Mutations in a nanobody modelled against ribosomal protein uL18

Target, bacterial large ribosomal subunit protein uL18: MAYKKRSNSSTAQRQLRHKRRRNSGTAERPRLTVFFSNKHVFAQVIDDLKGATLCACGTLSKDLKELAQGKAQSEAAAIVGKAIGERAKAAGVEKVYFDRSGYKYGKRLKALADAARKSGLDF

Starting nanobody (VHH): EVQLVESGGGLVQAGGSLRLSCVASGIINRGSPLAWYRQPPGNERDWVATIFADSTDYADSVKGRFTVSRDNAKNTLYLQMNSLEPEDTATYYCWDFNNEIWGQGTLVTVSS

A model of the two together, with the target as the first chain:
Amino acid sequence: MAYKKRSNSSTAQRQLRHKRRRNSGTAERPRLTVFFSNKHVFAQVIDDLKGATLCACGTLSKDLKELAQGKAQSEAAAIVGKAIGERAKAAGVEKVYFDRSGYKYGKRLKALADAARKSGLDF
Amino acid sequence: EVQLVESGGGLVQAGGSLRLSCVASGIINRGSPLAWYRQPPGNERDWVATIFADSTDYADSVKGRFTVSRDNAKNTLYLQMNSLEPEDTATYYCWDFNNEIWGQGTLVTVSS
Repeated sequence: MAYKKRSNSSTAQRQLRHKRRRNSGTAERPRLTVFFSNKHVFAQVIDDLKGATLCACGTLSKDLKELAQGKAQSEAAAIVGKAIGERAKAAGVEKVYFDRSGYKYGKRLKALADAARKSGLDF
Repeated sequence: EVQLVESGGGLVQAGGSLRLSCVASGIINRGSPLAWYRQPPGNERDWVATIFADSTDYADSVKGRFTVSRDNAKNTLYLQMNSLEPEDTATYYCWDFNNEIWGQGTLVTVSS
């Protein structure tokens, strides 16, 4: 008998929990997330429990803007990956949850991730 | 669940101004990337502007005319649109990169 409508609710709750898992960065293992616009690359390290960005940078950041000017997006991604890794280490972050943010794992995302790992981030 | 609701669209004559708002229900990370996109009639969505922490960027077609801003206390993203042109006619959407959600859009029509 039971709650036939609850199996539909149960499905919706599982989908919501999947979204929450993607947003599960903590202070000890924050979420490294990326975003690509037409011209720019962004990365940030997020403590999702506090709703706080622990560090962030991108090709709009003052210290990276000129370095990334005129570069292909994969080269800009490597610049950003290096910078976010350095900023995360300075903030005491060693291990992150890498969130690909729905992008395919192609040349630009790989370049960002490799540079972040080379800077010392474990993921 | 996070939802985005755009408002402020309408009919305006060329050269006019509009201010769009995008209010988020639920929790949005401060400093998270938020963007405006627009979909002209019969076309795909085009990127308009992004705000990320204190940094902003704009599509070339709107640079100098549009300004994106955010009020984190109100969970609101704004788009100030000045010197509007008929080519700016579109449904405007906000986008939250962290939650990967769109709003329902607000229609802007610029008459010549």

The site on uL18 centred on strands bearing the aromatic residues Phe35 and Phe42 and the polar Gln44 and Thr53. Neighbouring loops contributed Lys39, His40, the stretch from Leu60 to Asp63, and Ser101 to Tyr103, while helices supplied Lys65 and Arg87. Residues are numbered sequentially along each chain, without an antibody numbering scheme.

All structures and binding outcomes below came from computation, and none was measured. Each step introduced mutations into the parent, meaning the best design up to that point, and was compared with it. The first parent was the starting nanobody, which had no reliable modelled position on the target.

Step 1. F52V and T56I, both in CDR2, decreased predicted affinity. The first replaced an aromatic ring with a small branched side chain, and the second replaced a hydroxyl-bearing residue with a hydrophobic one. Neither parent nor variant docked convincingly, so the loss could not be traced to contacts.

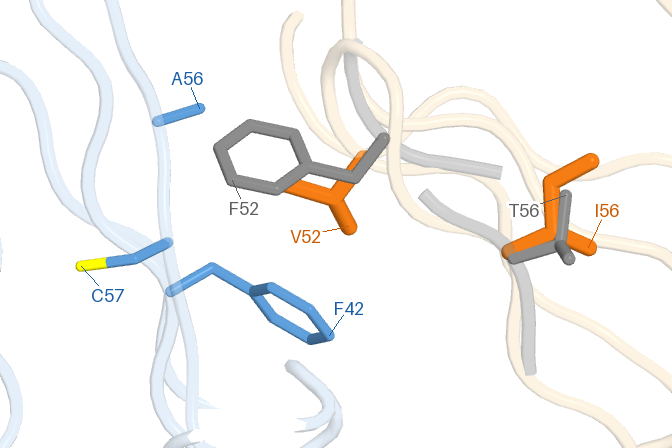
F52V and T56I near target Phe42, Ala56 and Cys57, with the old binder laid onto the new pose; in the close-ups, old side chains are gray, new ones orange and target residues blue. Each close-up shows one of several predicted models, with close polar atoms joined by dashes; the description keeps to bonds found in a majority of the models.

Step 2. The combination of G31P in CDR1, F52N in CDR2 and N99A in CDR3 came out behind in the prediction. Proline restricts a backbone that glycine leaves flexible, while the other mutations added an amide to one loop and removed one from another. The pose remained uncertain, and no single mutation could be held responsible.

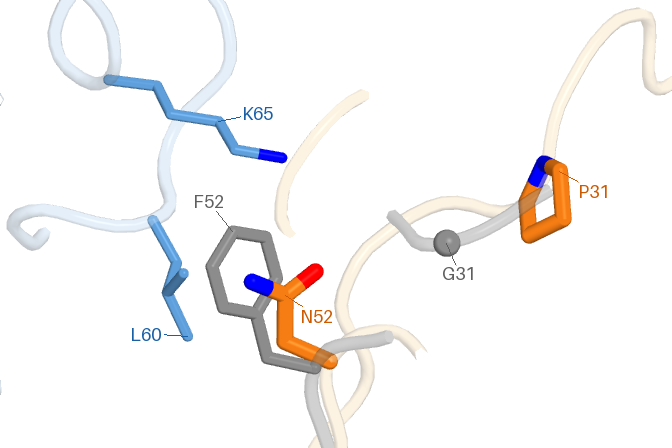
F52N and G31P, with the old binder laid onto the new pose and target Leu60 and Lys65 drawn.

Step 3. Together, F52Y, T56V and N99G were expected to reduce affinity. The CDR2 mutations were conservative in shape, adding a hydroxyl to the ring at position 52 and exchanging one for a methyl at position 56, whereas CDR3 lost a side chain altogether. No dependable interface emerged to explain the result.

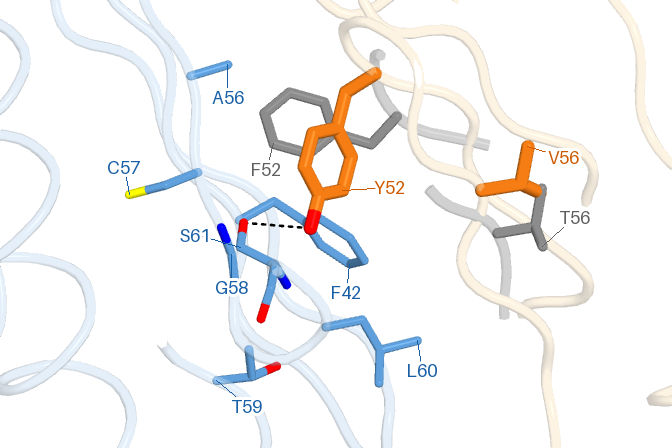
F52Y and T56V, shown with target Phe42 and the stretch from Ala56 to Ser61.

Step 4. Predicted affinity decreased with R30E, F52E and I101Y, one mutation in each CDR. The set reversed a positive charge in CDR1, put an acid in place of the CDR2 phenylalanine and added an aromatic ring to CDR3. Although uL18 is rich in lysine and arginine, the extra negative charge did not produce a defined complex.

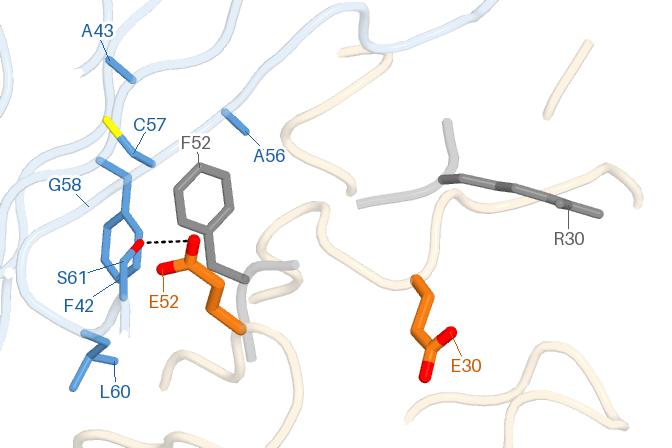
F52E and R30E, shown with target residues including Phe42, Ala56, Leu60 and Ser61.

Step 5. S55P in CDR2 and N98S in CDR3 left the variant behind the parent in the prediction. Proline removed both a hydroxyl and a backbone hydrogen-bond donor, and serine shortened the polar side chain at position 98. With the nanobody's placement still unresolved, the cause was unclear.

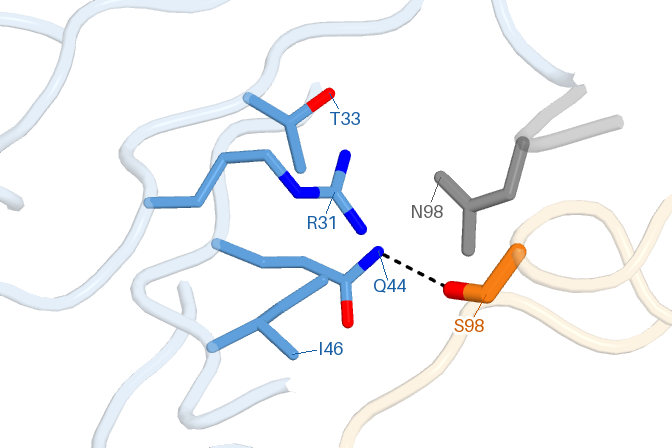
N98S, shown with target Arg31, Thr33, Gln44 and Ile46.

Step 6. N29A and S32L in CDR1, with F97Y in CDR3, left predicted affinity about the same. CDR1 became more hydrophobic and the CDR3 ring gained a hydroxyl, but the model still did not settle on a binding mode. The parent was retained.

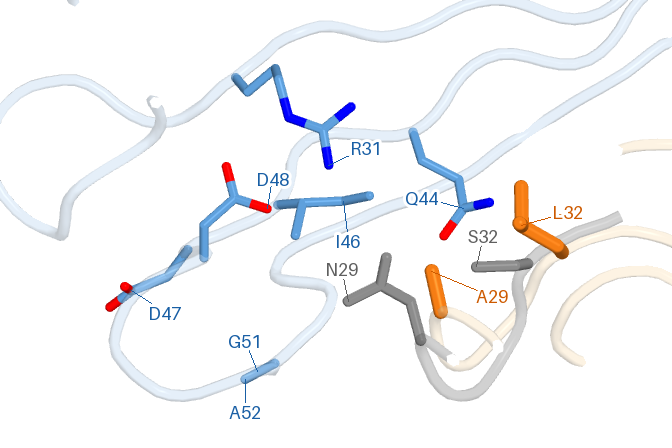
N29A and S32L, shown with target residues including Gln44, Ile46, Gly51 and Ala52.

Step 7. G31L in CDR1 and T56A in CDR2 came out roughly level with the parent in the prediction. Contacts could nevertheless be assigned in this variant: the binder's Leu31 rested against target Thr53, and its Ala56 grazed target Leu60. Such nonpolar contacts suit both side chains, but they brought no clear advantage and the mutations were not kept.

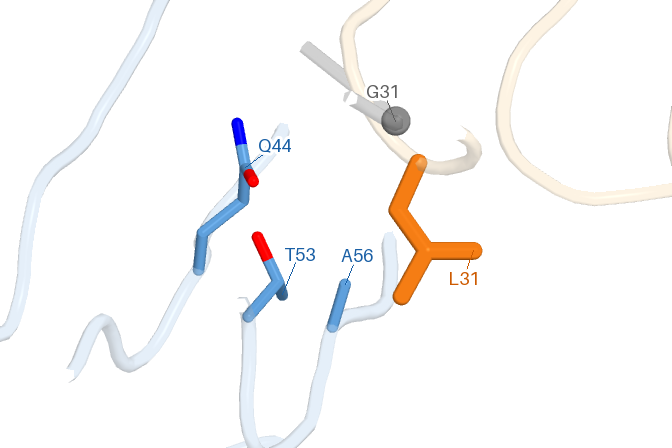
G31L, shown with target Gln44, Thr53 and Ala56.

Step 8. R30K in CDR1 and T50I in CDR2 made little difference to predicted affinity. Lysine preserved the positive charge, and isoleucine kept the branched shape of threonine without its hydroxyl. The pose was undetermined before and after, so this said little about what either position preferred.

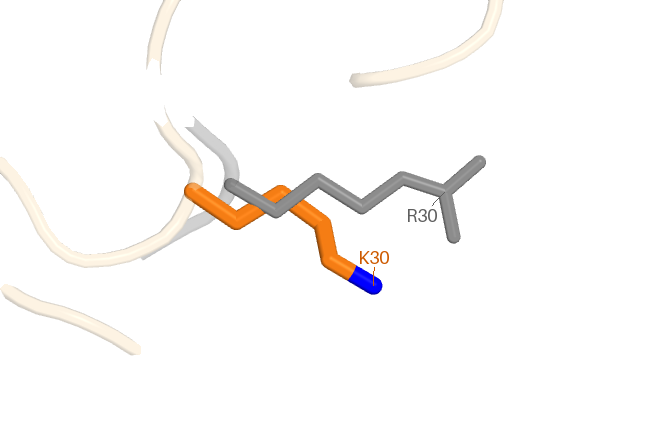
R30K, with the old binder laid onto the new pose and no target residue close enough to be drawn.

Step 9. Predicted affinity fell when F52S, S55R and Y58S were introduced into CDR2. The loop region lost both of these aromatic rings and gained a positive charge. Less hydrophobic surface or repulsion from the basic target might have contributed, but there was no trustworthy pose against which to check either idea.

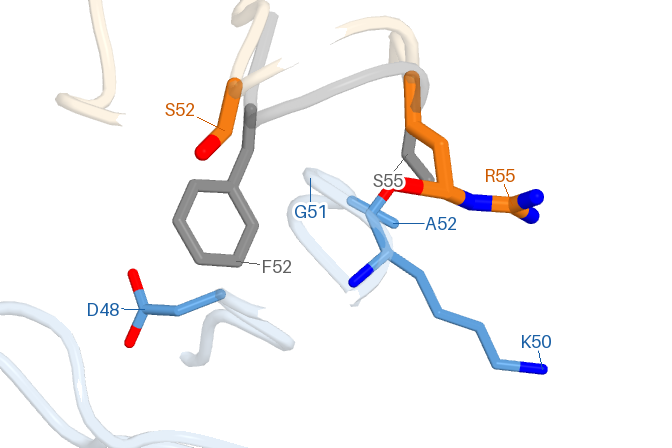
F52S and S55R, with the old binder laid onto the new pose, shown with target Asp48, Lys50, Gly51 and Ala52.

Step 10. G31L paired with T56S was expected to leave affinity essentially unchanged. The variant differed from that of step 7 only in having serine rather than alanine at position 56, yet its placement was uncertain and the earlier contacts could not be confirmed.

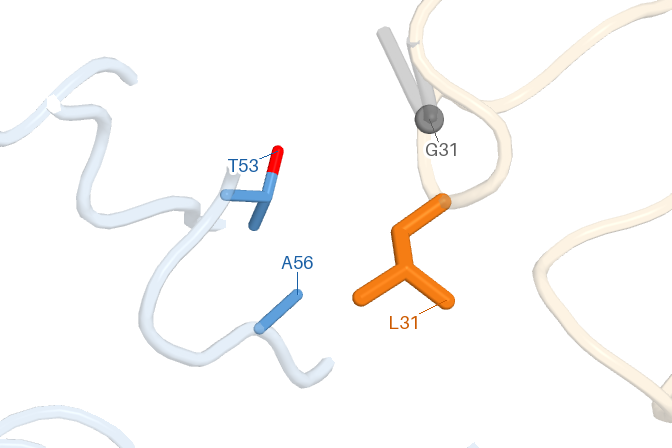
G31L, shown with target Thr53 and Ala56.

Step 11. Combining G31L with E100K in CDR3 also left the prediction about level. Reversing the charge at position 100 did not yield a well-defined interface in this background. Leucine at position 31 had by then given no clear benefit with any of its partner mutations.

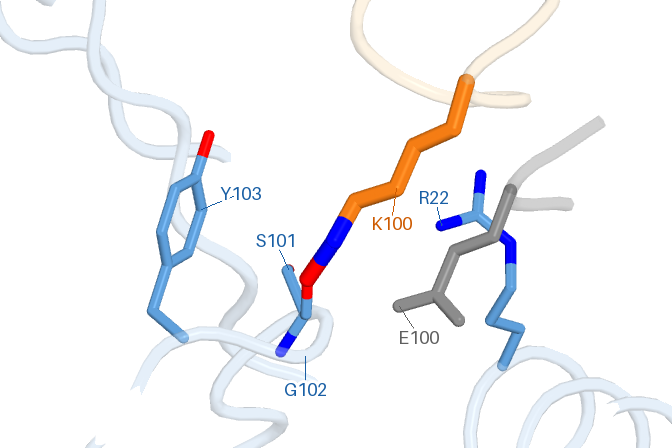
E100K, shown with target Arg22, Ser101, Gly102 and Tyr103.

Step 12. S32G in CDR1 and F97R in CDR3 were expected to reduce affinity. They removed a hydroxyl from one loop and replaced an aromatic ring with a long cationic side chain in the other. No reliable contacts were available to separate their effects.

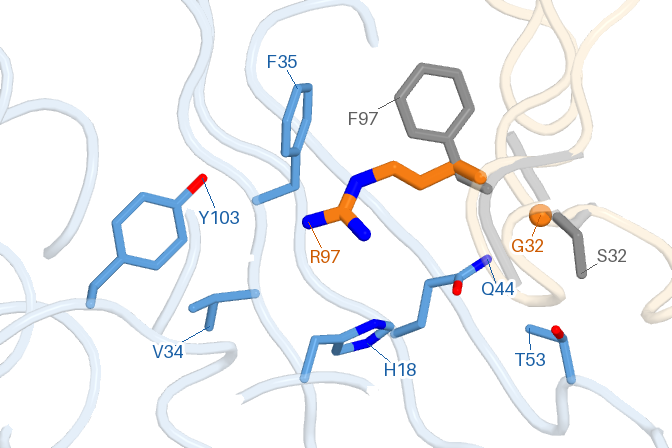
F97R and S32G, with the old binder laid onto the new pose, shown with target residues including Phe35, Gln44, Thr53 and Tyr103.

Step 13. The variant carrying P33T and T56L came out behind in the prediction. Threonine lifted the backbone constraint of the CDR1 proline, and leucine added bulk to CDR2. Docking was again inconclusive, and the starting nanobody remained the parent.

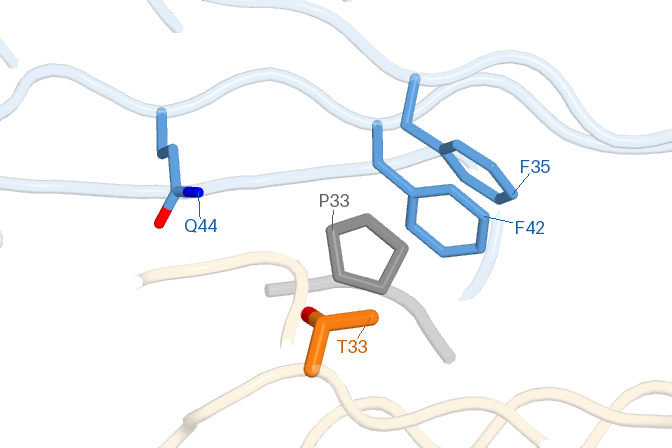
P33T, shown with target Phe35, Phe42 and Gln44.

Step 14. T56A in CDR2, together with N98Q and E100R in CDR3, greatly increased predicted affinity. Where the parent had no settled position, the variant formed a defined interface. The binder's Gln98 lay against target Phe35, and its Ala56 lightly touched target Leu60. Its Arg100 hydrogen-bonded to the backbone of target Ser101 and packed against target Tyr103.

Arginine suits such a spot because it can donate hydrogen bonds while lying along an aromatic ring, and glutamine reaches further than asparagine. No mutation was tested alone, however, and T56A had brought no clear gain alongside G31L in step 7. All three were carried forward in the new parent.

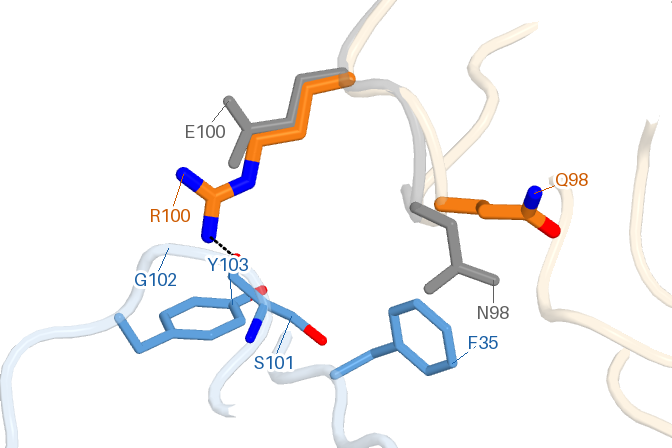
E100R and N98Q, with the old binder laid onto the new pose, shown with target Phe35, Ser101, Gly102 and Tyr103.

Step 15. A56G and D57E, adjacent in CDR2, sharply decreased predicted affinity. In the parent, the binder's Asp57 formed salt bridges with target Lys39 and Lys65, hydrogen-bonded to His40 and lay against Leu60, whereas its Ala56 made only marginal contact with Leu60. The variant no longer had a reliable pose. Glutamate keeps the charge but is one methylene longer, so it may have fitted this polar cluster poorly; glycine may also have loosened the loop. Both mutations were discarded.

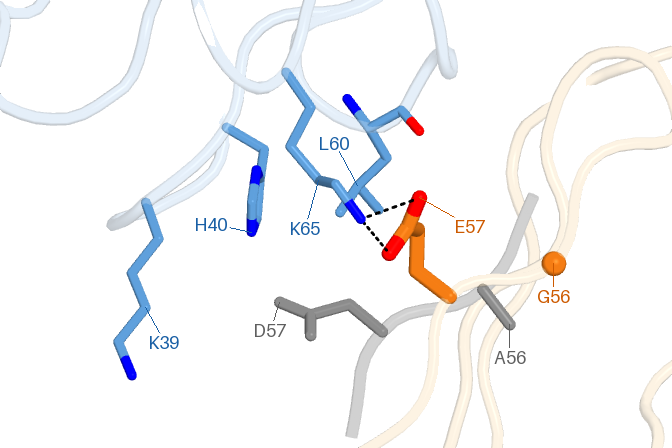
D57E and A56G, shown with target Lys39, His40, Leu60 and Lys65.

Step 16. N29F in CDR1 and A53E in CDR2 came out ahead in the prediction. The new side chains themselves did little at the interface. The binder's Asn29 had packed against target Ile46, but Phe29 found no consistent partner, and Glu53 only brushed target Ala56 from a position that had previously made no stable contact.

The pose shifted, however. The binder's Ile28 came to rest on target Gly51 and Ala52, and the backbone hydrogen bond to target Gln44 passed from binder Arg30 to Gly31. Binder Phe52 lost its contact with Gln44, and binder Asp57 lost its salt bridge to Lys65. The gain may therefore have come from this repositioning. The variant became the parent.

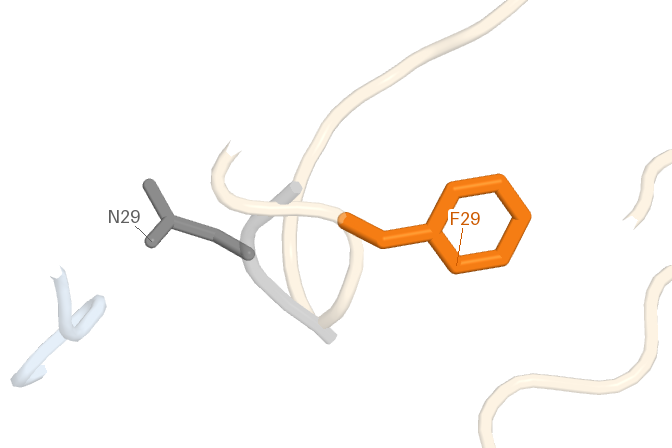
N29F, with the old binder laid onto the new pose and no target residue close enough to be drawn.

Step 17. Predicted affinity decreased with A56R in CDR2 and N99Y in CDR3. The binder's Asn99 had hydrogen-bonded to target Arg22, whereas Tyr99 only skimmed target Leu16, Arg20 and Arg31. At position 56, alanine had lightly touched target Leu60 and Lys65, and arginine kept only the slight Leu60 contact. The larger side chains thus added no firm interaction. The lost hydrogen bond, or a positive charge placed near Lys65, could account for the decrease.

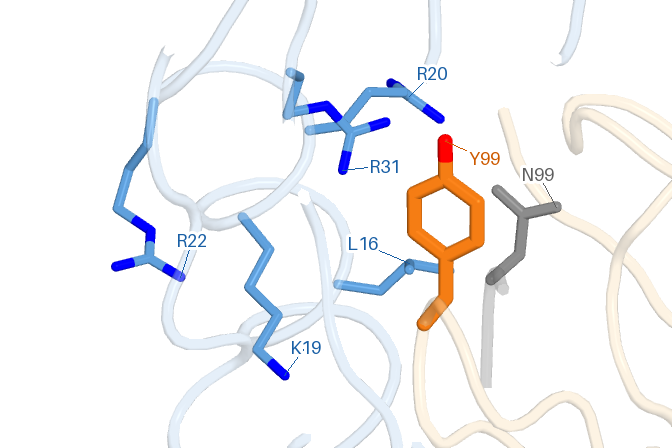
N99Y, shown with target Leu16, Lys19, Arg20, Arg22 and Arg31.

Step 18. I51V in CDR2 and W95Y in CDR3 had no appreciable effect on predicted affinity. Each made a side chain smaller while keeping its aliphatic or aromatic character. Neither position engaged the target consistently before or after, which fitted the neutral result, and the parent was kept.

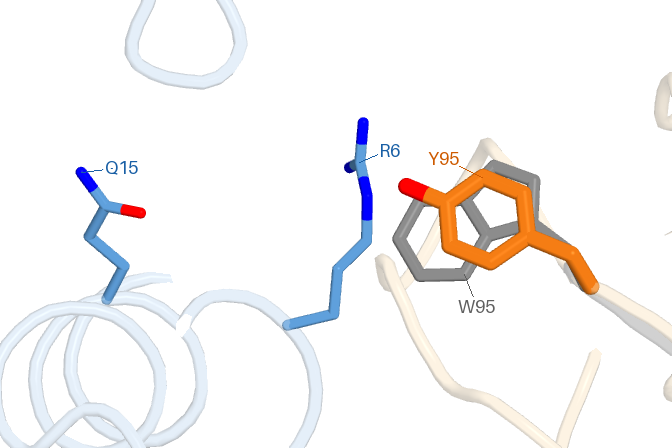
W95Y, shown with target Arg6 and Gln15.

Step 19. F52N and D54E in CDR2 were expected to enhance affinity. The binder's Phe52 had packed against target Phe42, Ala56, Cys57, Leu60 and Ser61. The smaller Asn52 retained the contacts with Phe42 and Leu60 and formed a hydrogen bond to Ser61. Binder Asp54 had lacked a stable partner, but Glu54 reached the target, forming a salt bridge with Arg87, packing against Ser61 and hydrogen-bonding to Ser61 and the backbone of Lys62.

These polar interactions apparently outweighed the costs: Glu54 lay near the like-charged target Asp63, the binder's Gly31 lost its backbone hydrogen bond to Gln44, and its Ser55 no longer packed against Leu60. F52N had been part of an unfavourable set in step 2, so its value may depend on the surrounding sequence, or D54E may have supplied the gain. Both were kept.

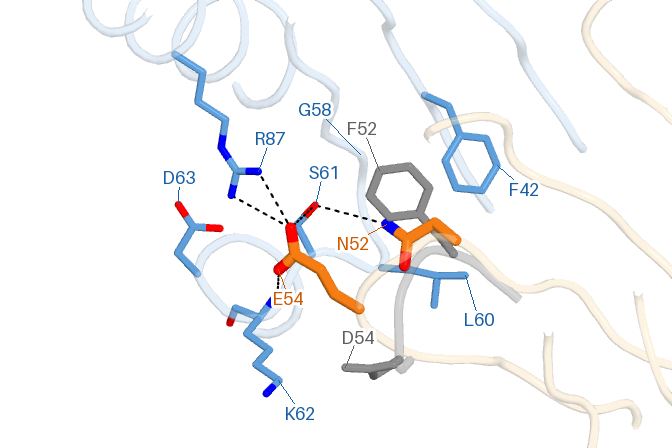
F52N and D54E, shown with target residues including Phe42, Leu60, Ser61, Lys62, Asp63 and Arg87.

The design from step 19 was the best overall. It carried N29F, F52N, A53E, D54E, T56A, N98Q and E100R, had a confidently modelled interface and came out far ahead of the starting nanobody in the prediction.

Final nanobody: EVQLVESGGGLVQAGGSLRLSCVASGIIFRGSPLAWYRQPPGNERDWVATINEESADYADSVKGRFTVSRDNAKNTLYLQMNSLEPEDTATYYCWDFQNRIWGQGTLVTVSS

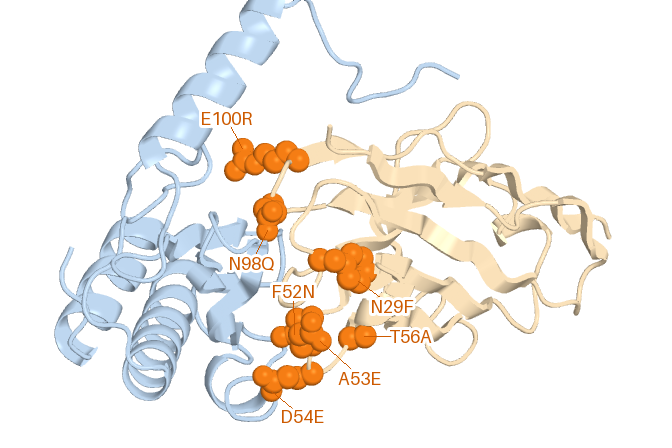
The final complex, with the target in pale blue, the binder in pale orange and the side chains that differ from the start as orange spheres.

The predictions favoured a binder that covered the exposed hydrophobic residues of uL18 and made well-placed polar contacts around them. In the final model, target Phe35 was covered by binder Pro33, Phe97 and Gln98, target Phe42 by Pro33, Thr50 and Asn52, and target Leu60 by Thr50 and Asn52. Compact or polar side chains could therefore supply much of this packing. At the margins, binder Ile28 lay against target Gly51 and Ala52, and the framework residue Trp47 against target Lys39. In CDR1, Ser32 hydrogen-bonded to target Gln44 and the Arg30 backbone to target Thr53.

For CDR2, the predictions favoured acids of suitable length: a short aspartate at position 57 for target Lys39 and His40, and a longer glutamate at position 54 for target Ser61, the Lys62 backbone and Arg87. These came with an amide at position 52, a small alanine at 56, and Ser55, which hydrogen-bonded to the backbone of target Leu60. For CDR3, they favoured glutamine at position 98 and arginine at 100, the latter hydrogen-bonding to the target's Ser101 backbone and to Tyr103, against which it also packed.

The changes most clearly disfavoured were lengthening the binder's Asp57 while reducing Ala56 to glycine, and placing bulky arginine and tyrosine at positions 56 and 99. Variants that altered Pro33, or put arginine in place of Phe97, also fell behind in the prediction, though without a pose to show why. Because mutations were always made in groups, these preferences are firmer for the combinations than for any single residue.